Side-chain changes in a minibinder against a Corchorus capsularis TF-B3 domain-containing protein

The site on this TF-B3 domain-containing protein from Corchorus capsularis poses a mixed chemical problem. Its strands and loops present leucine, isoleucine and valine side chains among several arginines and lysines, so a binder has to cover nonpolar surface while accommodating positive charge close by. The starting design is a helical minibinder of 94 residues. All structures and binding effects described here are predicted by computation, and none is measured.

Target sequence: MNSLFRKQLSKTDVEKRLAIPTSSLQAFNLNGACSVGFEAEDMLSGRIWQFHCTTRTKGFYSKPVISKGWVQFVKFKQLRVGDRVAFYKLNQHEHEAQLVPYKIEVERKIELLGKLVWAKV

Starting binder: NEFSEEEAAEFAAELRRLRLKNGDEYEGAGIKDPKLRQRILDELESYYEKNKRRLEDLKRNGDPDDPEVRRRAQDLEVKMRFAEEIMAALRKRQ

Backbone model:
């Protein structure tokens, strides 16, 4: 299972859409299109979520995002600024056994026994 | 009652190991001292029970449609689930 990216959520990420690194765009197989739908399994619950990865192709610098489906996921999981999201893509051997090639994991920093740790949300 | 810096470092290393995607150890052995392991388990159980009581009180006294009540409940549930996960992992590594 290959890590695509990991980031802490900004205010805009919680309220509007998830900005993603341009380097991760290749993993979403846009094939020249401006947008592609994909499914990701929530690693905590096993629930399958529908997302879209979108980039703009108009004459300005374009930053890729995950937009459609994202705010619904944020609301359902009650995600907050500072929570950490990670996306993963299964390799060929893992994918043969799985219906969904992408996984999403969310973590929240909590204090446990005097230490700050990342807990699954 | 309190953990030394070395004991806290061993616990932190165990937590980091438990976060590995494959479940495999990447830095070394887990907590070797059985007395320290048991102290950590006892503290995790106390932490779990404290948060469970807070969650029960919140559900009894709070408005379930209040977003702040929902947020607090999620915080407690996240803490309880994490403590359960760590306790289960520590018990398996005996």
């Amino acid at each position: 299972m290959n890590s695509l990216f990991r980031k802490q959520l900004s205010k805009t990420d919680v309220e509007k859409r998830l900005a993603i690194p341009t380097s991760s765009l290749q993993a979403f197989n846009l094939n020249g299109a401006c947008s592609v739908g994909f499914e990701a399994e929530d690693m905590l619950s096993g629930r399958i979520w529908q997302f879209h990865c979108t980039t703009r192709t108009k004459g300005f610098y374009s930053k890729p995002v995950i937009s459609k489906g994202w705010v619904q996921f944020v609301k359902f999981k009650q995600l907050r600024v500072g929570d950490r999201v990670a996306f993963y893509k299964l390799n060929q051997h893992e994918h043969e056994a799985q219906l969904v090639p992408y996984k999403i994991e969310v973590e929240r920093k909590i204090e446990l026994l005097g230490k700050l740790v990342w807990a699954k949300v | 009652n309190e953990f030394s810096e070395e004991e806290a470092a061993e616990f932190a290393a165990e937590l980091r190991r438990l976060r590995l995607k494959n479940g495999d150890e990447y830095e070394g052995a887990g907590i070797k001292d059985p007395k320290l392991r048991q102290r950590i388990l006892d503290e995790l159980e106390s932490y779990y029970e404290k948060n469970k009581r807070r969650l029960e009180d919140l559900k009894r006294n709070g408005d379930p449609d209040d977003p702040e009540v929902r947020r607090r409940a999620q915080d407690l549930e996240v803490k309880m689930r994490f403590a359960e996960e760590i306790m289960a992992a520590l018990r398996k590594r005996q």

Each mutant is made from, and compared with, the best design so far, called the incumbent. Changes always refer to binder residues.

(1) F82Y adds a hydroxyl to Phe82 in helix 3, whose ring lies against the target's Ile110, Leu112, Val117 and Ala119. The result is a predicted loss, and the starting design stays. Tyrosine meets the same residues, so the likely cost is a polar group placed in nonpolar surroundings with no evident hydrogen-bond partner.

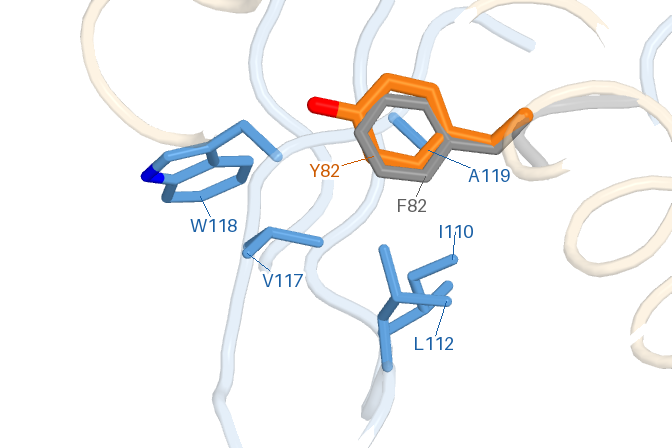
F82Y beside target Ile110, Leu112, Val117, Trp118 and Ala119, with the old side chain gray, the new one orange and target residues blue. Here and below, any dashes link polar atoms that lie close in one sampled model; the discussion ignores those that don't recur across predictions.

(2) E43Q removes the charge of Glu43 in helix 2, which rests against target Leu113. The prediction is essentially unchanged, and the mutant is set aside. Gln43 keeps the contact, and binder Phe11 also reaches target Leu112. The contact with Leu113 apparently does not depend on charge.

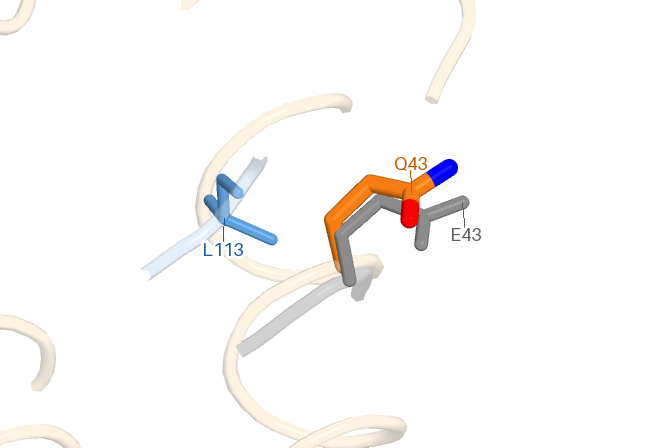
E43Q beside target Leu113.

(3) K21P puts proline in place of Lys21, a loop residue without a lasting target contact. Neither gain nor loss is predicted, and lysine stays. Proline also makes no persistent contact, and the loop seems to tolerate its restricted backbone.

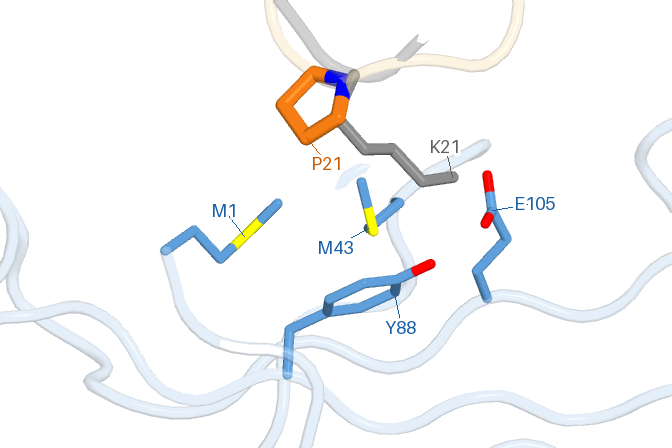
K21P with target Met1, Met43, Tyr88 and Glu105.

(4) E14F exchanges an acid for an aromatic ring in helix 1, where Glu14 does not engage the target. A predicted gain makes this mutant the incumbent. Phe14 does not engage the target either, so the contacts offer no explanation. An effect on the binder's own helix packing is possible.

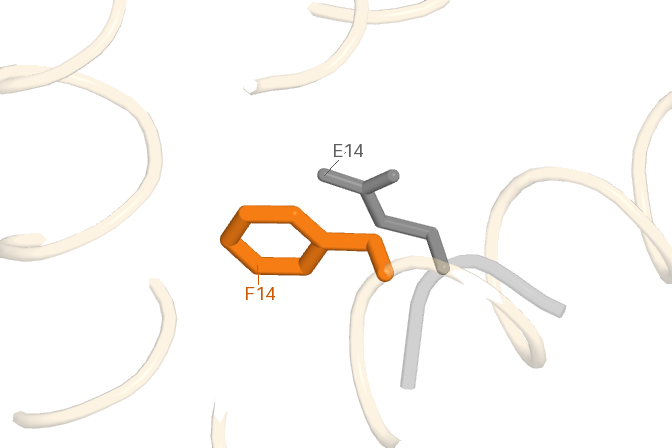
E14F, with no target residue near enough to be drawn.

(5) E85D shortens Glu85 in helix 3, the salt-bridge partner of target Lys120. This brings a predicted loss, and glutamate is retained. Asp85 has no stable partner on the target, although binder Leu15 now touches target Val117. With one methylene fewer, the carboxylate probably falls short of the lysine.

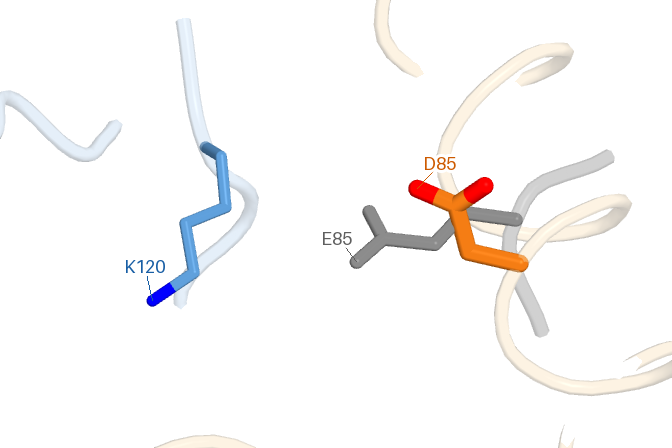
E85D beside target Lys120.

(6) F3I and F82L replace two phenylalanines together. Phe3 sits in a loop with no regular target contact, while Phe82 in the incumbent covers target Leu112, Val117 and Ala119. The pair is predicted to be neutral and is not adopted. Ile3 remains unengaged, and Leu82 covers the same patch plus Ile110. Binder Val78 leaves target Val121, and binder Arg19 is no longer near target Arg84. Position 82 may need nonpolar bulk more than aromaticity, though the two changes could offset each other.

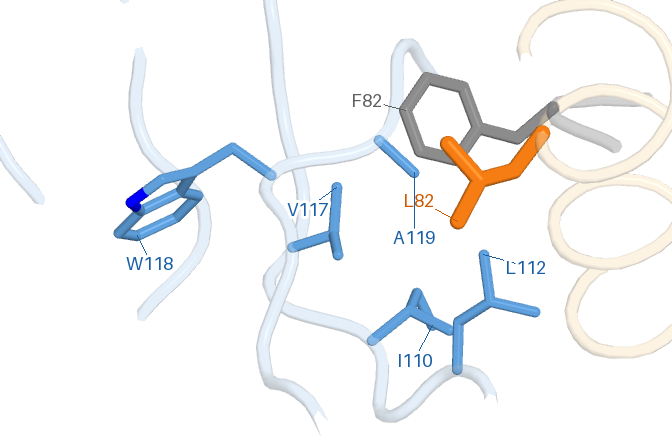
F82L, one of the paired changes, beside target Ile110, Leu112, Val117, Trp118 and Ala119.

(7) R19K swaps one base for another in helix 1, where Arg19 lies near the similarly charged target Arg84. The mutant comes out level with the incumbent, and arginine stays. Lys19 forms a salt bridge with target Glu107 but remains close to Arg84. Either base seems acceptable in this mixed electrostatic setting.

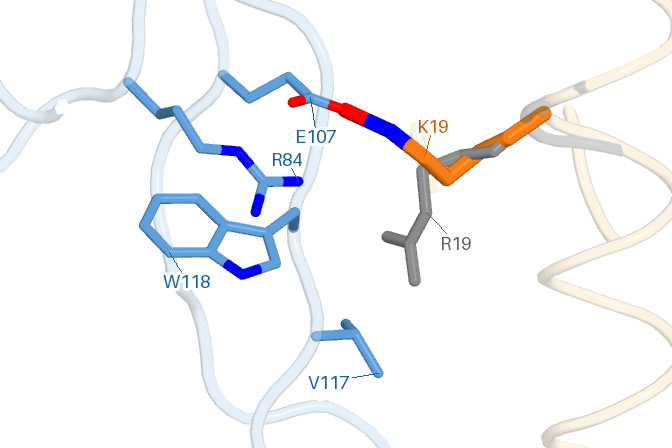
R19K with target Arg84, Glu107, Val117 and Trp118.

(8) R81N shortens and neutralizes Arg81 in helix 3, which leans on target Leu44. Predicted binding hardly moves, so the change is dropped. Asn81 keeps no consistent contact, suggesting that the one with Leu44 contributes little.

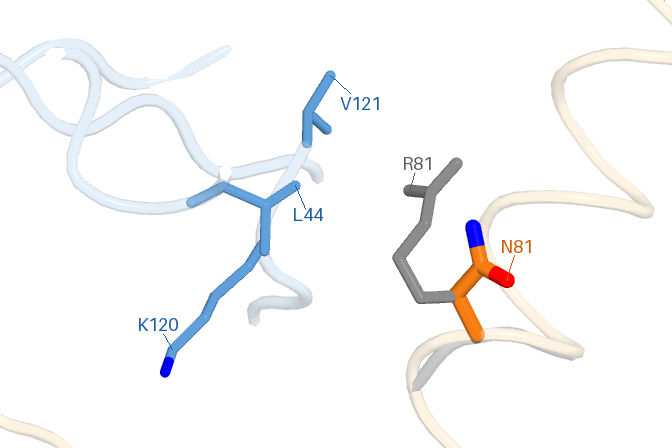
R81N with target Leu44, Lys120 and Val121.

(9) A12L enlarges Ala12 in helix 1, which only grazes target Lys115. The outcome is a predicted gain, and the mutant becomes the incumbent, carrying Phe14 with it. Leu12 settles against Lys115, and binder Leu15 now meets target Val117. Leucine probably fills space that alanine leaves open, using the lysine's hydrocarbon stem as a nonpolar surface.

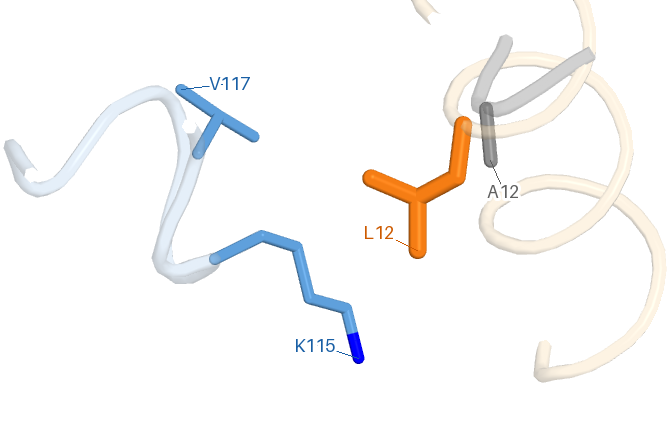
A12L beside target Lys115 and Val117.

(10) V78I adds a methyl group to Val78 in helix 3, which contacts target Val121. A large loss is predicted, and the incumbent stands. The binder adopts a different pose in which Ile78 has no firm contact with the target. Because the whole arrangement shifts, the loss cannot be traced to a particular local clash.

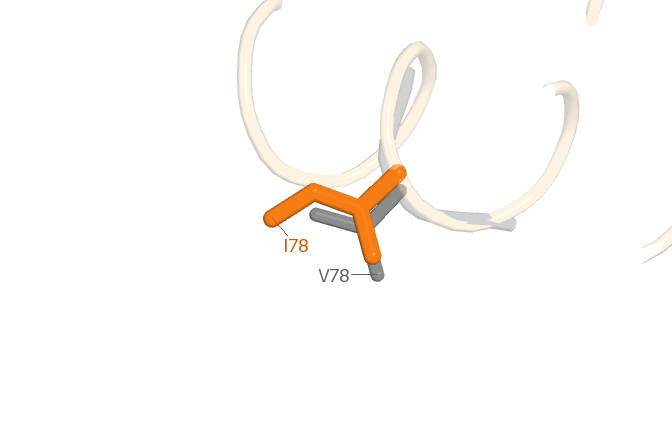
V78I, with the incumbent superimposed on the mutant and no target residue near enough to be drawn.

(11) A89G removes the methyl group of Ala89, a helix 3 residue with no sustained target contact. The predicted effect is negligible, and alanine is kept. Gly89 is likewise unengaged, and binder Val78 loses touch with target Val121. Glycine often weakens a helix, but no overall penalty appears here.

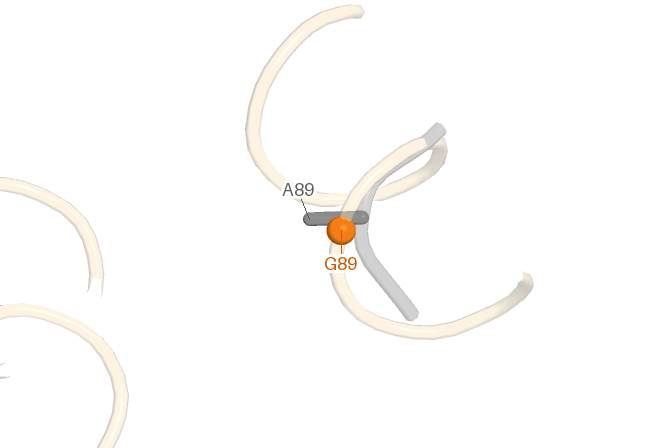
A89G, with no target residue near enough to be drawn.

(12) L12I moves the branch point of Leu12, the side chain lying against target Lys115. The mutant suffers a large predicted loss and is discarded. The binder sits differently, with Ile12 on target Ile110, Leu112 and Ala119, the region otherwise served by helix 3. Branching next to the backbone may suit helix 1 or the original fit less well than the shape of leucine does.

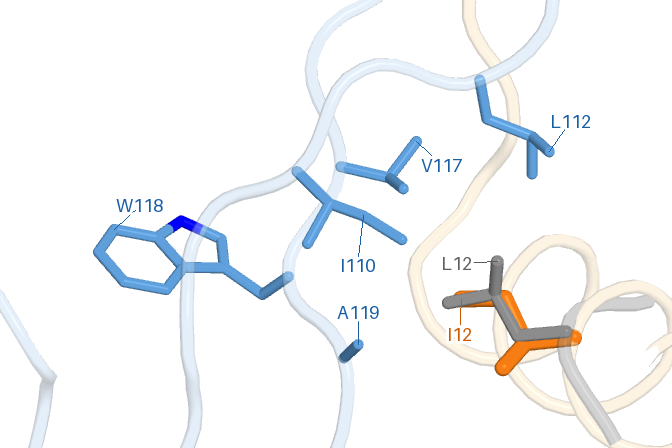
L12I with target Ile110, Leu112, Val117, Trp118 and Ala119, the incumbent being superimposed on the mutant.

(13) R70K and V78I are made together in helix 3, where Arg70 just brushes target Gln78 and Val78 contacts target Val121. The combination gives a predicted gain and becomes the incumbent. Lys70 has no lasting target contact, while Ile78 holds on to Val121. Binder Lys79 now lies against target Ile110, and binder Arg71 loses its like-charge approach to target Arg80. Closer packing and less repulsion may both help. The contrast with mutant 10 suggests that the effect of Ile78 depends on residue 70, but R70K is not tested alone, so the gain belongs to the pair.

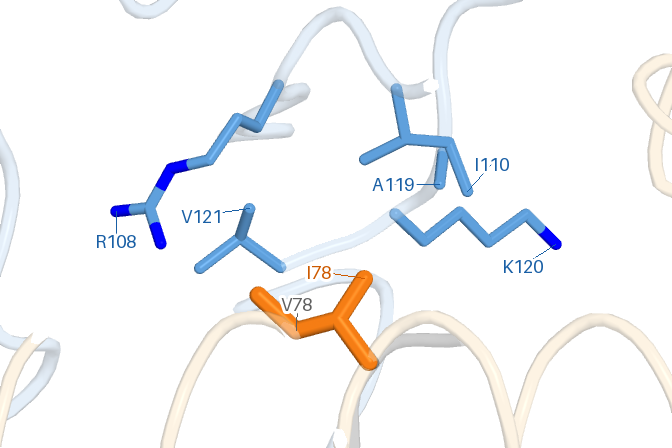
V78I, one of the paired changes, with target Arg108, Ile110, Ala119, Lys120 and Val121.

(14) L12Y and R19L both alter helix 1. Leu12 rests on target Lys115, and Arg19 in this incumbent forms a salt bridge with target Glu107 while lying near target Arg6 and Arg84. Together they produce a large predicted loss, and neither is carried forward. Tyr12 still meets Lys115, but Leu19 only skims target Trp118, and binder Phe11 loses target Leu112. The missing salt bridge, the bulk of tyrosine or both could be responsible.

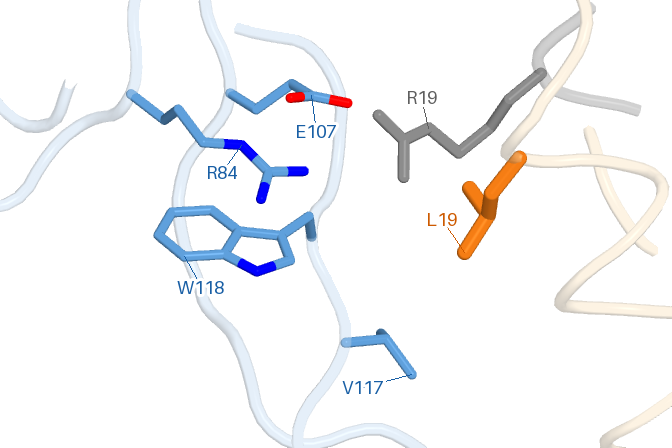
R19L, one of the paired changes, with target Arg84, Glu107, Val117 and Trp118.

(15) E43D shortens Glu43, the helix 2 neighbor of target Leu113. No appreciable difference is predicted, and glutamate stays. Asp43 preserves the contact. Taken with mutant 2, this suggests that the position tolerates modest changes in length or charge.

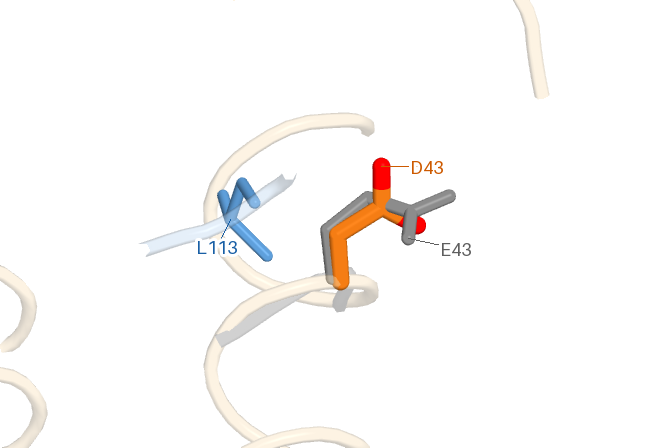
E43D beside target Leu113.

(16) F11Y and I78M add a hydroxyl in helix 1 and a longer, unbranched side chain in helix 3. Phe11 covers target Leu112 and Leu113, and Ile78 contacts target Val121. The predicted loss is large, and the incumbent is retained. Tyr11 keeps only Leu113, and Met78 moves over to target Ile110 and Ala119. Binder Tyr47 loses both its hydrogen bond to the backbone of target Glu111 and its contact with Leu113, and the backbone of binder Arg71 no longer bonds to target Arg80. New contacts of binder Phe3, Ala8 and Arg19 with target Leu113, Lys115 and Trp118, respectively, evidently do not compensate. The disturbance seems to spread across the interface and cannot be assigned to either change alone.

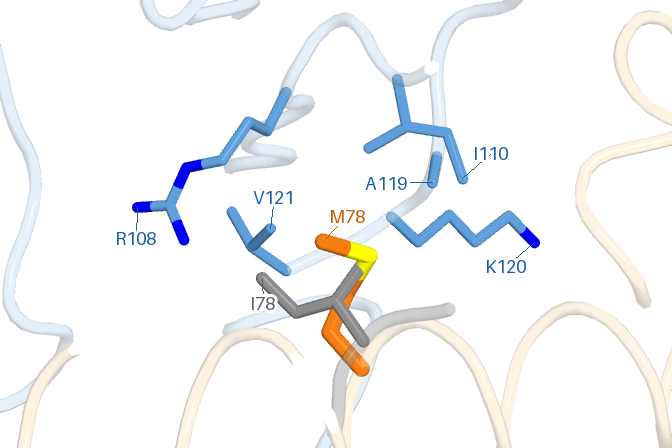
I78M, one of the paired changes, with target Arg108, Ile110, Ala119, Lys120 and Val121.

The best design overall is mutant 13, which carries A12L, E14F, R70K and V78I. It shows a large predicted gain over the starting design, and its interface is modelled with confidence.

Final binder: NEFSEEEAAEFLAFLRRLRLKNGDEYEGAGIKDPKLRQRILDELESYYEKNKRRLEDLKRNGDPDDPEVKRRAQDLEIKMRFAEEIMAALRKRQ

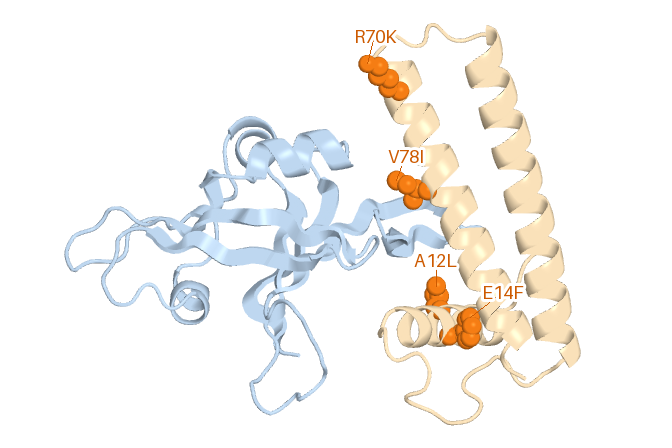
The final complex, with the target pale blue, the binder pale orange and side chains that differ from the start as orange spheres.

For this target, the predictions favor closely fitted nonpolar side chains bordered by polar ones with enough reach. Binder Phe11, Leu44 and Tyr47 gather around target Leu112 and Leu113, with Tyr47 also bonding to the Glu111 backbone. Binder position 82 suits phenylalanine, or perhaps leucine, over target Leu112, Val117 and Ala119. Position 12 prefers leucine against target Lys115, and position 78 takes valine, or isoleucine accompanied by Lys70, against target Val121. Phenylalanine is favored at binder position 14 despite making no direct contact.

Along the polar border, binder Asp75 pairs with target Arg80 and Arg108, supported by hydrogen bonds from Gln74 and the Arg71 backbone, although these positions are not varied. Binder position 85 needs the length of glutamate to reach target Lys120, and arginine or lysine at position 19 can pair with target Glu107. Binder positions 21, 43, 81 and 89 tolerate the changes tried. The predictions argue against tyrosine at 82, aspartate at 85, isoleucine at 12 and isoleucine at 78 while Arg70 remains, as well as the combinations L12Y with R19L and F11Y with I78M.